Trp100 is the residue to look at first on this target: a broad aromatic ring that can both pack and hydrogen bond, in a loop running from Ala98 to Asp106. Charged Arg99 sits beside it, Pro103 and Gln104 lie further along, and Leu34 and Tyr36 form a separate patch. The target is the catalytic domain of a Nocardia resolvase/invertase-type recombinase, a family of enzymes that cut and rejoin DNA. The binder is an antibody Fv, with heavy chain HC and light chain LC, numbered sequentially along each chain rather than by an antibody scheme. All structures and outcomes here come from a structure prediction model; nothing was measured in the lab.

Target: MGSEPTALGYLRRDVSGAQRAWDTTQIRNLAKRLGYHLLTTVEYDAATEDPVGQLISMVQAHGLEALITPTLDHLEGNAEPLVNSCDIITARPEHTYARWAIPQYDTGA

Starting binder, HC then LC: VH: QVQLQQSAAELARPGASVKMSCKASGYTFTGYNMHWIKQRPGQGLEWIGYINPKYGRAEYNQKFRDKTTLTADKSSSTAYMQLSSLTSEDSAVYYCARVDRKLDGFDYWGQGTLVTVSA VL: QAVVTQESALTTSPGETVTLTCRSSTGRVFHIGGANWVQEKPDHLFTGLIGGTSKRVPGVPARFSGSLIGDKAALTITGAQTEDEAIYFCALRSGNTAVFGGGTKLTVL

The two are predicted to dock like this:
Amino acid sequence: MGSEPTALGYLRRDVSGAQRAWDTTQIRNLAKRLGYHLLTTVEYDAATEDPVGQLISMVQAHGLEALITPTLDHLEGNAEPLVNSCDIITARPEHTYARWAIPQYDTGA
Amino acid sequence: QVQLQQSAAELARPGASVKMSCKASGYTFTGYNMHWIKQRPGQGLEWIGYINPKYGRAEYNQKFRDKTTLTADKSSSTAYMQLSSLTSEDSAVYYCARVDRKLDGFDYWGQGTLVTVSA
Amino acid sequence: QAVVTQESALTTSPGETVTLTCRSSTGRVFHIGGANWVQEKPDHLFTGLIGGTSKRVPGVPARFSGSLIGDKAALTITGAQTEDEAIYFCALRSGNTAVFGGGTKLTVL
Repeated sequence: MGSEPTALGYLRRDVSGAQRAWDTTQIRNLAKRLGYHLLTTVEYDAATEDPVGQLISMVQAHGLEALITPTLDHLEGNAEPLVNSCDIITARPEHTYARWAIPQYDTGA
Repeated sequence: QVQLQQSAAELARPGASVKMSCKASGYTFTGYNMHWIKQRPGQGLEWIGYINPKYGRAEYNQKFRDKTTLTADKSSSTAYMQLSSLTSEDSAVYYCARVDRKLDGFDYWGQGTLVTVSA
Repeated sequence: QAVVTQESALTTSPGETVTLTCRSSTGRVFHIGGANWVQEKPDHLFTGLIGGTSKRVPGVPARFSGSLIGDKAALTITGAQTEDEAIYFCALRSGNTAVFGGGTKLTVL
């Protein structure tokens, strides 16, 4: 028997604002509907140092297959910095940014 | 109109190599990953891998990593797949297919290239 | 290694609704949020139908829809037509790779 895939929830508190509790709930519900085990939801803010690097470290440390976030605005409108490490899933609109479908930036050149 | 035109059928002997092509037209070639799929007679489909034509990087199903080489030529909008060390298990039809990032899925398929490996 | 399972054959009649299913044979779904459906007609004519589990490829008739039903991906044809007689393959993603099911032969009598 294989295990269900693991995901990380992510939001920026300064982007969610008054909707933070709703955003947290939406992340949990989306993970369940898509068949992910949600490890936790990480909440950063504008003062967080190197947020992309920290997310990559968590993805690698736990073998996570996806990062789930309310909107792409929490990633400054750009999934590309993280998509090399895992799928990026947004809730509004519901969309999966998957490596197999998105040309990856070649940092090894 | 998006089209993927694949090269003609190949007849090869065991131990040889073949290289087939998939010429893309009607869209920006470097904007979409190109996938390759194997279909043996009377059997289902096996996903082989894809090439990122913008950077020339390929990802492979582990089963096919030592069998296949995926490349792309941006100037001719053409993706290539080479099969090496052919055996009868390689006799199949091989397809290229485009994956669209908004759909997260296959949208356009080539017509297939038949490879027959015969002693 | 994971195996993706589909019904081997289904029979329907013009105007009826038919649902094809797709799941992991290990009893767990690796990732069905990115399920794909593809149609094969005679002489190896392949056409994409559904990507991202529920997103119809442009030009595909509206009678085709994709969804999740429990631990399975599903393709529903509402009001089947004789030209829908074909083999239907699903693919489920695992990370940046994919596994095709064995295909369902749909007969429309």

The model can't place this starting binder reliably, so its contacts can't be read. Each mutant below is compared with the best design so far.

### Mutant 1: HC Y50A

HC Y50A, in CDR-H2, is expected to reduce affinity, so Tyr50 stays. The change trims a large aromatic side chain that can also hydrogen bond down to a methyl group. Neither version has a dependable pose, so the contacts don't explain the result. Losing the ring is a plausible cause, but only an inference.

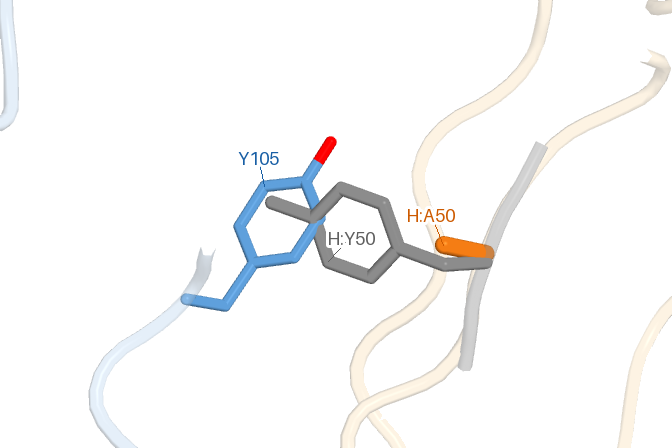
HC Y50A in close-up, old side chain gray, new one orange and target blue, with the old binder laid onto the new pose and the target's Tyr105 drawn. These views use one predicted model apiece and draw its polar contacts as dashes; the text goes by what most predictions agree on, which may be fewer bonds.

### Mutant 2: HC D104N

HC D104N, in CDR-H3, is predicted to boost binding and becomes the best design so far. Nothing can be said about Asp104's contacts, because the earlier pose is unreliable. In the new model, the Asn104 side chain hydrogen bonds to the backbone of the target's Thr96 and to Trp100. The change removes a negative charge while keeping a polar side chain of similar size, which probably suits this spot better.

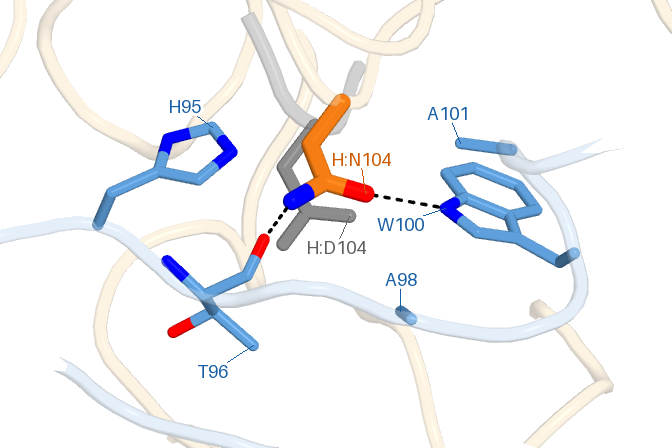
HC D104N in close-up, with the target's His95, Thr96, Ala98, Trp100 and Ala101.

### Mutant 3: LC S94K

LC S94K, in CDR-L3, scores above the best design so far and is carried forward. Yet neither Ser94 nor Lys94 has a steady contact with the target. The differences are elsewhere: HC Asn52 now hydrogen bonds to the backbone of Pro103 and Asp106, and HC Arg57 packs against Gly108, while LC His31 loses a hydrogen bond to Asp87. The contacts don't show why a lysine here should help.

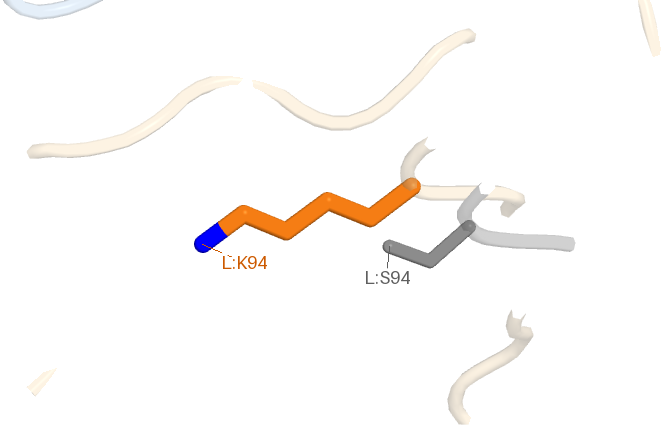
LC S94K in close-up, where no target residue is close enough to be drawn.

### Mutant 4: LC H31P

LC H31P, in CDR-L1, is predicted to be severely damaging, so His31 is kept. In the best design so far, His31 hydrogen bonds to the target's Tyr36 and Glu65 and also packs on Tyr36. Pro31 packs on Leu34 instead. A proline side chain can't hydrogen bond, which likely accounts for part of the drop. HC Asn52 also loses both of its backbone hydrogen bonds, despite some new packing by other binder residues.

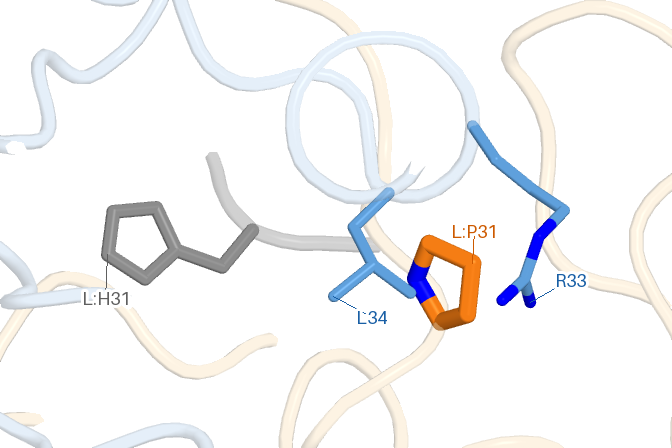
LC H31P in close-up, with the old binder laid onto the new pose and the target's Arg33 and Leu34 drawn.

### Mutant 5: LC I32R

With LC I32R, next door in CDR-L1, binding is predicted to diminish, and Ile32 stays. Locally that looks odd: Ile32 only grazes the target's Leu34, whereas Arg32 lies against Pro5, Leu34 and Tyr36. Away from the change, HC Asn52 loses its hydrogen bonds to the backbone of Pro103 and Asp106, and HC Tyr55 no longer packs on Thr107. Perhaps those losses outweigh the local gain.

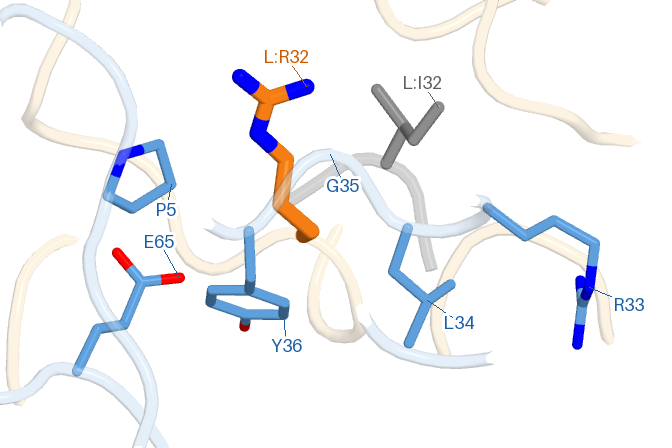
LC I32R in close-up, with the target's Pro5, Arg33, Leu34, Gly35, Tyr36 and Glu65.

### Mutant 6: LC G33R

LC G33R, also in CDR-L1, scores below the best design so far, and Gly33 remains. Gly33 makes only marginal contact with the target's Leu34 and Thr96. Arg33 forms a salt bridge with Glu65, a sensible pairing of opposite charges, but the same HC Asn52 and Tyr55 contacts disappear as in the previous mutant. One new salt bridge evidently isn't enough here; the bulk of arginine in place of glycine may be part of the cost.

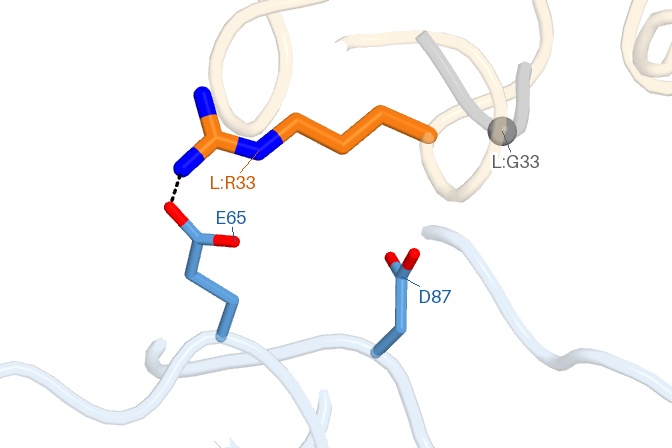
LC G33R in close-up, with the old binder laid onto the new pose and the target's Glu65 and Asp87 drawn.

### Mutant 7: HC N52S

HC N52S, in CDR-H2, is predicted to be tolerated, with no real change either way, so Asn52 is retained. Asn52 packs on the target's Pro103, and its side chain hydrogen bonds to the backbone of Pro103 and Asp106. Ser52 packs on Pro103 and Gln104 and hydrogen bonds to the backbone of Gln104. Serine is smaller but still polar, which may be why the swap is roughly neutral. The whole pose shifts too, trading an HC Arg57 salt bridge with Asp106 for one between HC Arg101 and Glu80.

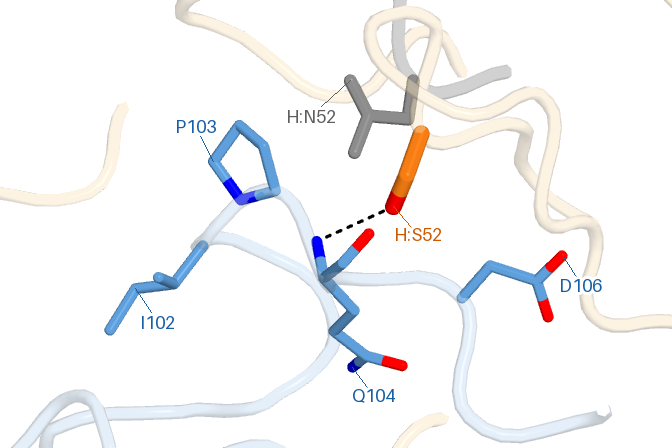
HC N52S in close-up, with the target's Ile102, Pro103, Gln104 and Asp106.

### Mutant 8: LC I32W + K55D + N96Y

LC I32W + K55D + N96Y, spread over all three light-chain CDRs, is expected to reduce affinity and isn't kept. Trp32 packs on the target's Pro5, Gly35 and Tyr36, where Ile32 hardly reached Leu34. Lys55 had a hydrogen bond to His95; Asp55 has no steady partner. Asn96 packed on Arg99 and Trp100 and hydrogen bonded to the Trp100 backbone, while Tyr96 keeps the Arg99 packing and hydrogen bonds to the Asn84 backbone. The pose moves as well, so the blame can't be divided among the three changes.

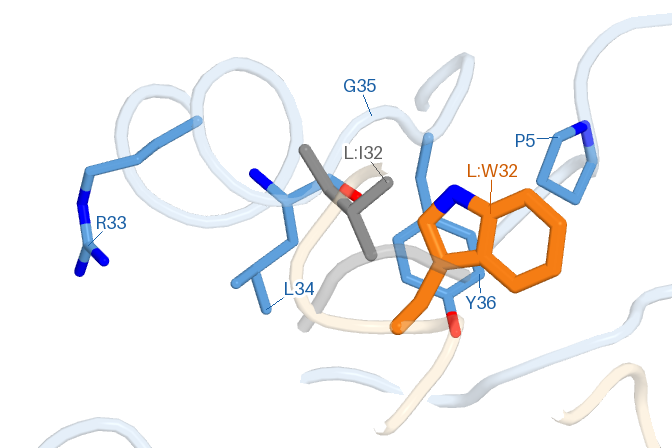
LC I32W in close-up, with the target's Pro5, Arg33, Leu34, Gly35 and Tyr36.

### Mutant 9: HC N104D

HC N104D, which puts back the original CDR-H3 residue, falls far below the best design so far in the predictions, so Asn104 stays. Both side chains hydrogen bond to the target's Trp100, so that contact doesn't separate them. Away from the site, HC Asn33 stops packing on Trp100 and HC Asn52 loses its backbone hydrogen bonds. The restored negative charge is the likeliest culprit, in keeping with the D104N result.

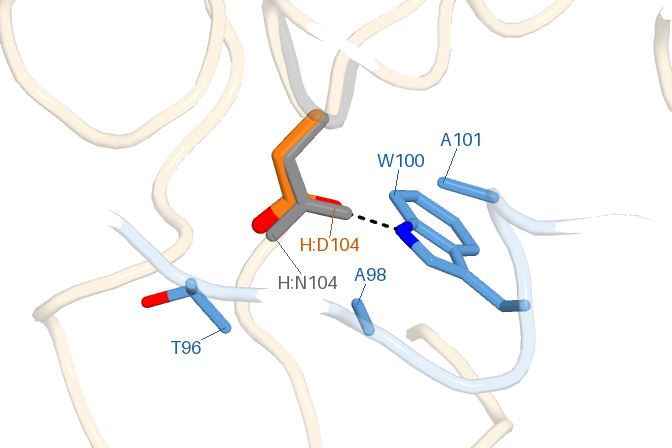
HC N104D in close-up, with the target's Thr96, Ala98, Trp100 and Ala101.

### Mutant 10: HC D100L

HC D100L, in CDR-H3, is predicted to be highly damaging, and Asp100 is kept. Asp100 and Leu100 alike make only slight contact with the target's Ala101, so the direct contacts explain nothing. HC Asn33 loses its packing on Trp100, and HC Asn52 loses its hydrogen bonds to the backbone of Pro103 and Asp106. Replacing a charged side chain with a greasy one that gains no contact may be the problem.

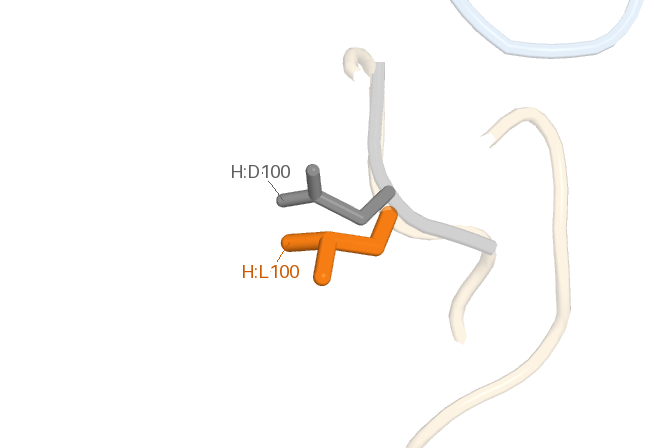
HC D100L in close-up, where no target residue is close enough to be drawn.

### Mutant 11: HC G31N + R101S

HC G31N + R101S, in CDR-H1 and CDR-H3, is expected to enhance affinity and becomes the best design so far. Gly31 skimmed the target's Pro103 and Gln104; Asn31 makes a hydrogen bond to Gln104 through its own backbone. Arg101 packed on Ile102, whereas Ser101 packs on Pro103 and Gln104, hydrogen bonds to the Gln104 backbone through its side chain, and reaches His95 through its own backbone. The smaller serine may allow a closer fit, but the pose shifts and neither change was tested alone.

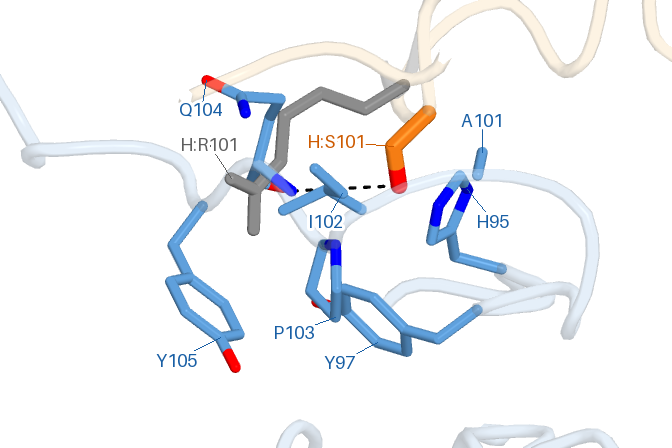
HC R101S in close-up, with the target's His95, Tyr97, Ala101, Ile102, Pro103, Gln104 and Tyr105.

### Mutant 12: LC H31P

LC H31P, now tried in the shifted pose, is predicted to be tolerated: it scores about level, and His31 stays. This time His31 has no steady contact to lose, while Pro31 packs on the target's Leu34. That fits the idea that the earlier penalty came partly from lost hydrogen bonds. Some heavy-chain contacts do change, including the loss of both HC Ser101 hydrogen bonds, without a clear predicted cost.

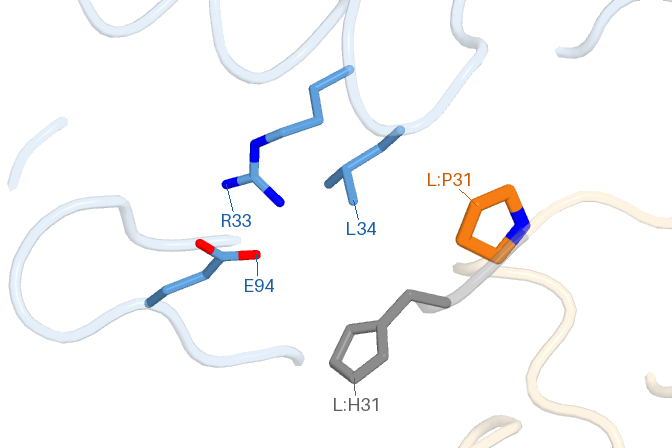
LC H31P in close-up, with the target's Arg33, Leu34 and Glu94.

### Mutant 13: HC G105L

HC G105L, in CDR-H3, is predicted to be damaging, so Gly105 is retained. Glycine and leucine both touch the target's Trp100 only lightly, so the added bulk buys no real packing. HC Asn104 gains a hydrogen bond to Trp100, but HC Lys102 loses its salt bridge with Asp106. The extra size is probably unwelcome here.

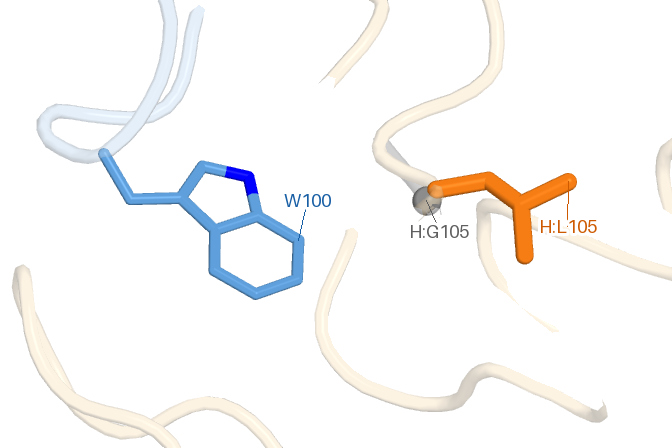
HC G105L in close-up, with the target's Trp100.

### Mutant 14: HC D100N + LC V29I + LC I32R

HC D100N + LC V29I + LC I32R, one change in CDR-H3 and two in CDR-L1, scores above the best design so far and replaces it. Asn100 grazes the target's Ala101 just as Asp100 did, and residue 29 has no steady contact before or after. Arg32 is the visible difference: it packs on Pro5, Leu34 and Tyr36 and hydrogen bonds to the backbone of Leu34 and Gly35, where Ile32 barely met Tyr36 and Ile89. Elsewhere, HC Asn33 regains Trp100 and HC Glu59 forms a salt bridge with Arg99. I32R alone was unfavorable in an earlier background, so it can't be given the credit by itself.

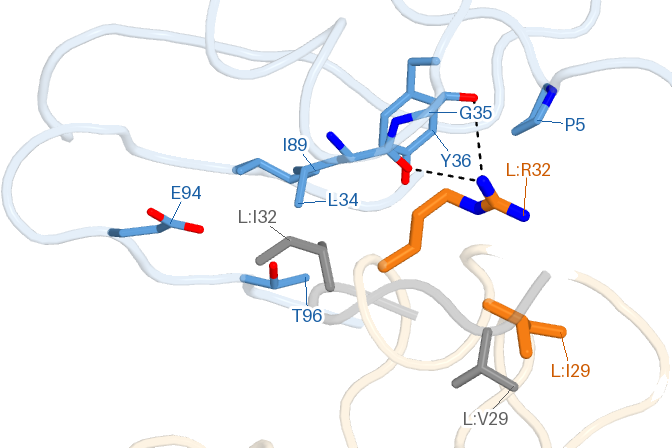
LC I32R and V29I in close-up, with the target's Pro5, Leu34, Gly35, Tyr36, Ile89, Glu94 and Thr96.

### Mutant 15: HC N33D + F106A

HC N33D + F106A, in CDR-H1 and CDR-H3, is predicted to diminish binding drastically, and both original residues stay. The Asn33 side chain hydrogen bonds to the backbone of the target's Arg99 and Trp100 and packs on Trp100 and Ile102; Phe106 packs on Trp100. The mutant has no dependable pose, so its new contacts can't be described. Losing an aromatic ring beside Trp100 is a reasonable suspect, but the two changes can't be separated.

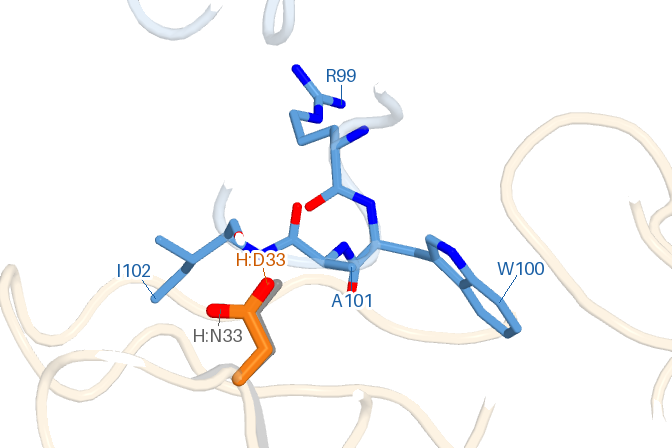
HC N33D in close-up, with the mutant laid onto the earlier design's pose and the target's Arg99, Trp100, Ala101 and Ile102 drawn.

### Mutant 16: LC R28A

LC R28A, in CDR-L1, is expected to reduce affinity sharply, so Arg28 stays. Its side chain hydrogen bonds to the backbone of the target's Arg33 and packs on Leu34. Ala28 merely brushes Ser3 and Pro5, most likely because it is too short and nonpolar to replace either contact. HC Asn33 also loses its hold on Trp100, and new contacts elsewhere, such as an HC Lys102 salt bridge with Asp106, don't make up for it.

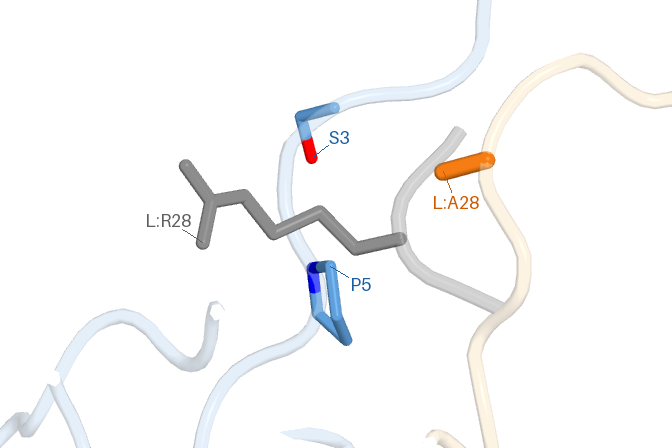
LC R28A in close-up, with the old binder laid onto the new pose and the target's Ser3 and Pro5 drawn.

### The best design overall

The best design is the HC D100N + LC V29I + LC I32R mutant, which also carries HC D104N, LC S94K and HC G31N + R101S. It is predicted to bind far better than the start, and its modelled pose is now a confident one.

Final binder, HC then LC: VH: QVQLQQSAAELARPGASVKMSCKASGYTFTNYNMHWIKQRPGQGLEWIGYINPKYGRAEYNQKFRDKTTLTADKSSSTAYMQLSSLTSEDSAVYYCARVNSKLNGFDYWGQGTLVTVSA VL: QAVVTQESALTTSPGETVTLTCRSSTGRIFHRGGANWVQEKPDHLFTGLIGGTSKRVPGVPARFSGSLIGDKAALTITGAQTEDEAIYFCALRKGNTAVFGGGTKLTVL

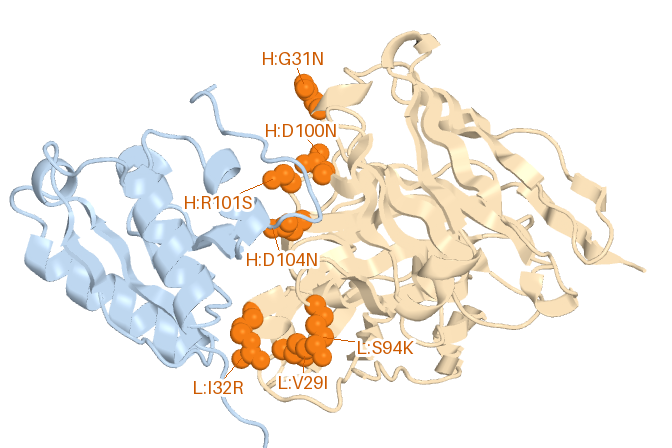
The whole final complex, target pale blue and binder pale orange, with the side chains that differ from the start as orange spheres.

### What this target wants from a binder

The predictions favor a heavy chain built around Trp100. HC Tyr50 and Phe106 offer aromatic packing there, and HC Asn33 adds polar contacts to the backbone of Arg99 and Trp100. Keep all three, though Asn33 and Phe106 were only tested together. At HC 104, favor a neutral, polar asparagine over aspartate, the clearest lesson because it held in both directions. At HC 100, avoid leucine; asparagine is acceptable within a combination. HC 101 seems to suit a small, polar serine beside Pro103 and Gln104, although it arrived with G31N. Leave HC 105 as glycine, while HC 52 accepts either asparagine or serine.

On the light chain, a long, polar, positively charged residue at 28 looks important for the Arg33 and Leu34 patch. Arginine at 32 can reach the same area, but its value appears to depend on the rest of the design. Avoid arginine at 33, and treat proline at 31 as risky whenever His31 is making hydrogen bonds. Lysine at 94 is favored for reasons the contacts don't reveal. Untested but worth preserving are two charge pairings in the final model: HC Glu59 with the target's Arg99, and LC Arg93 with its Asp87.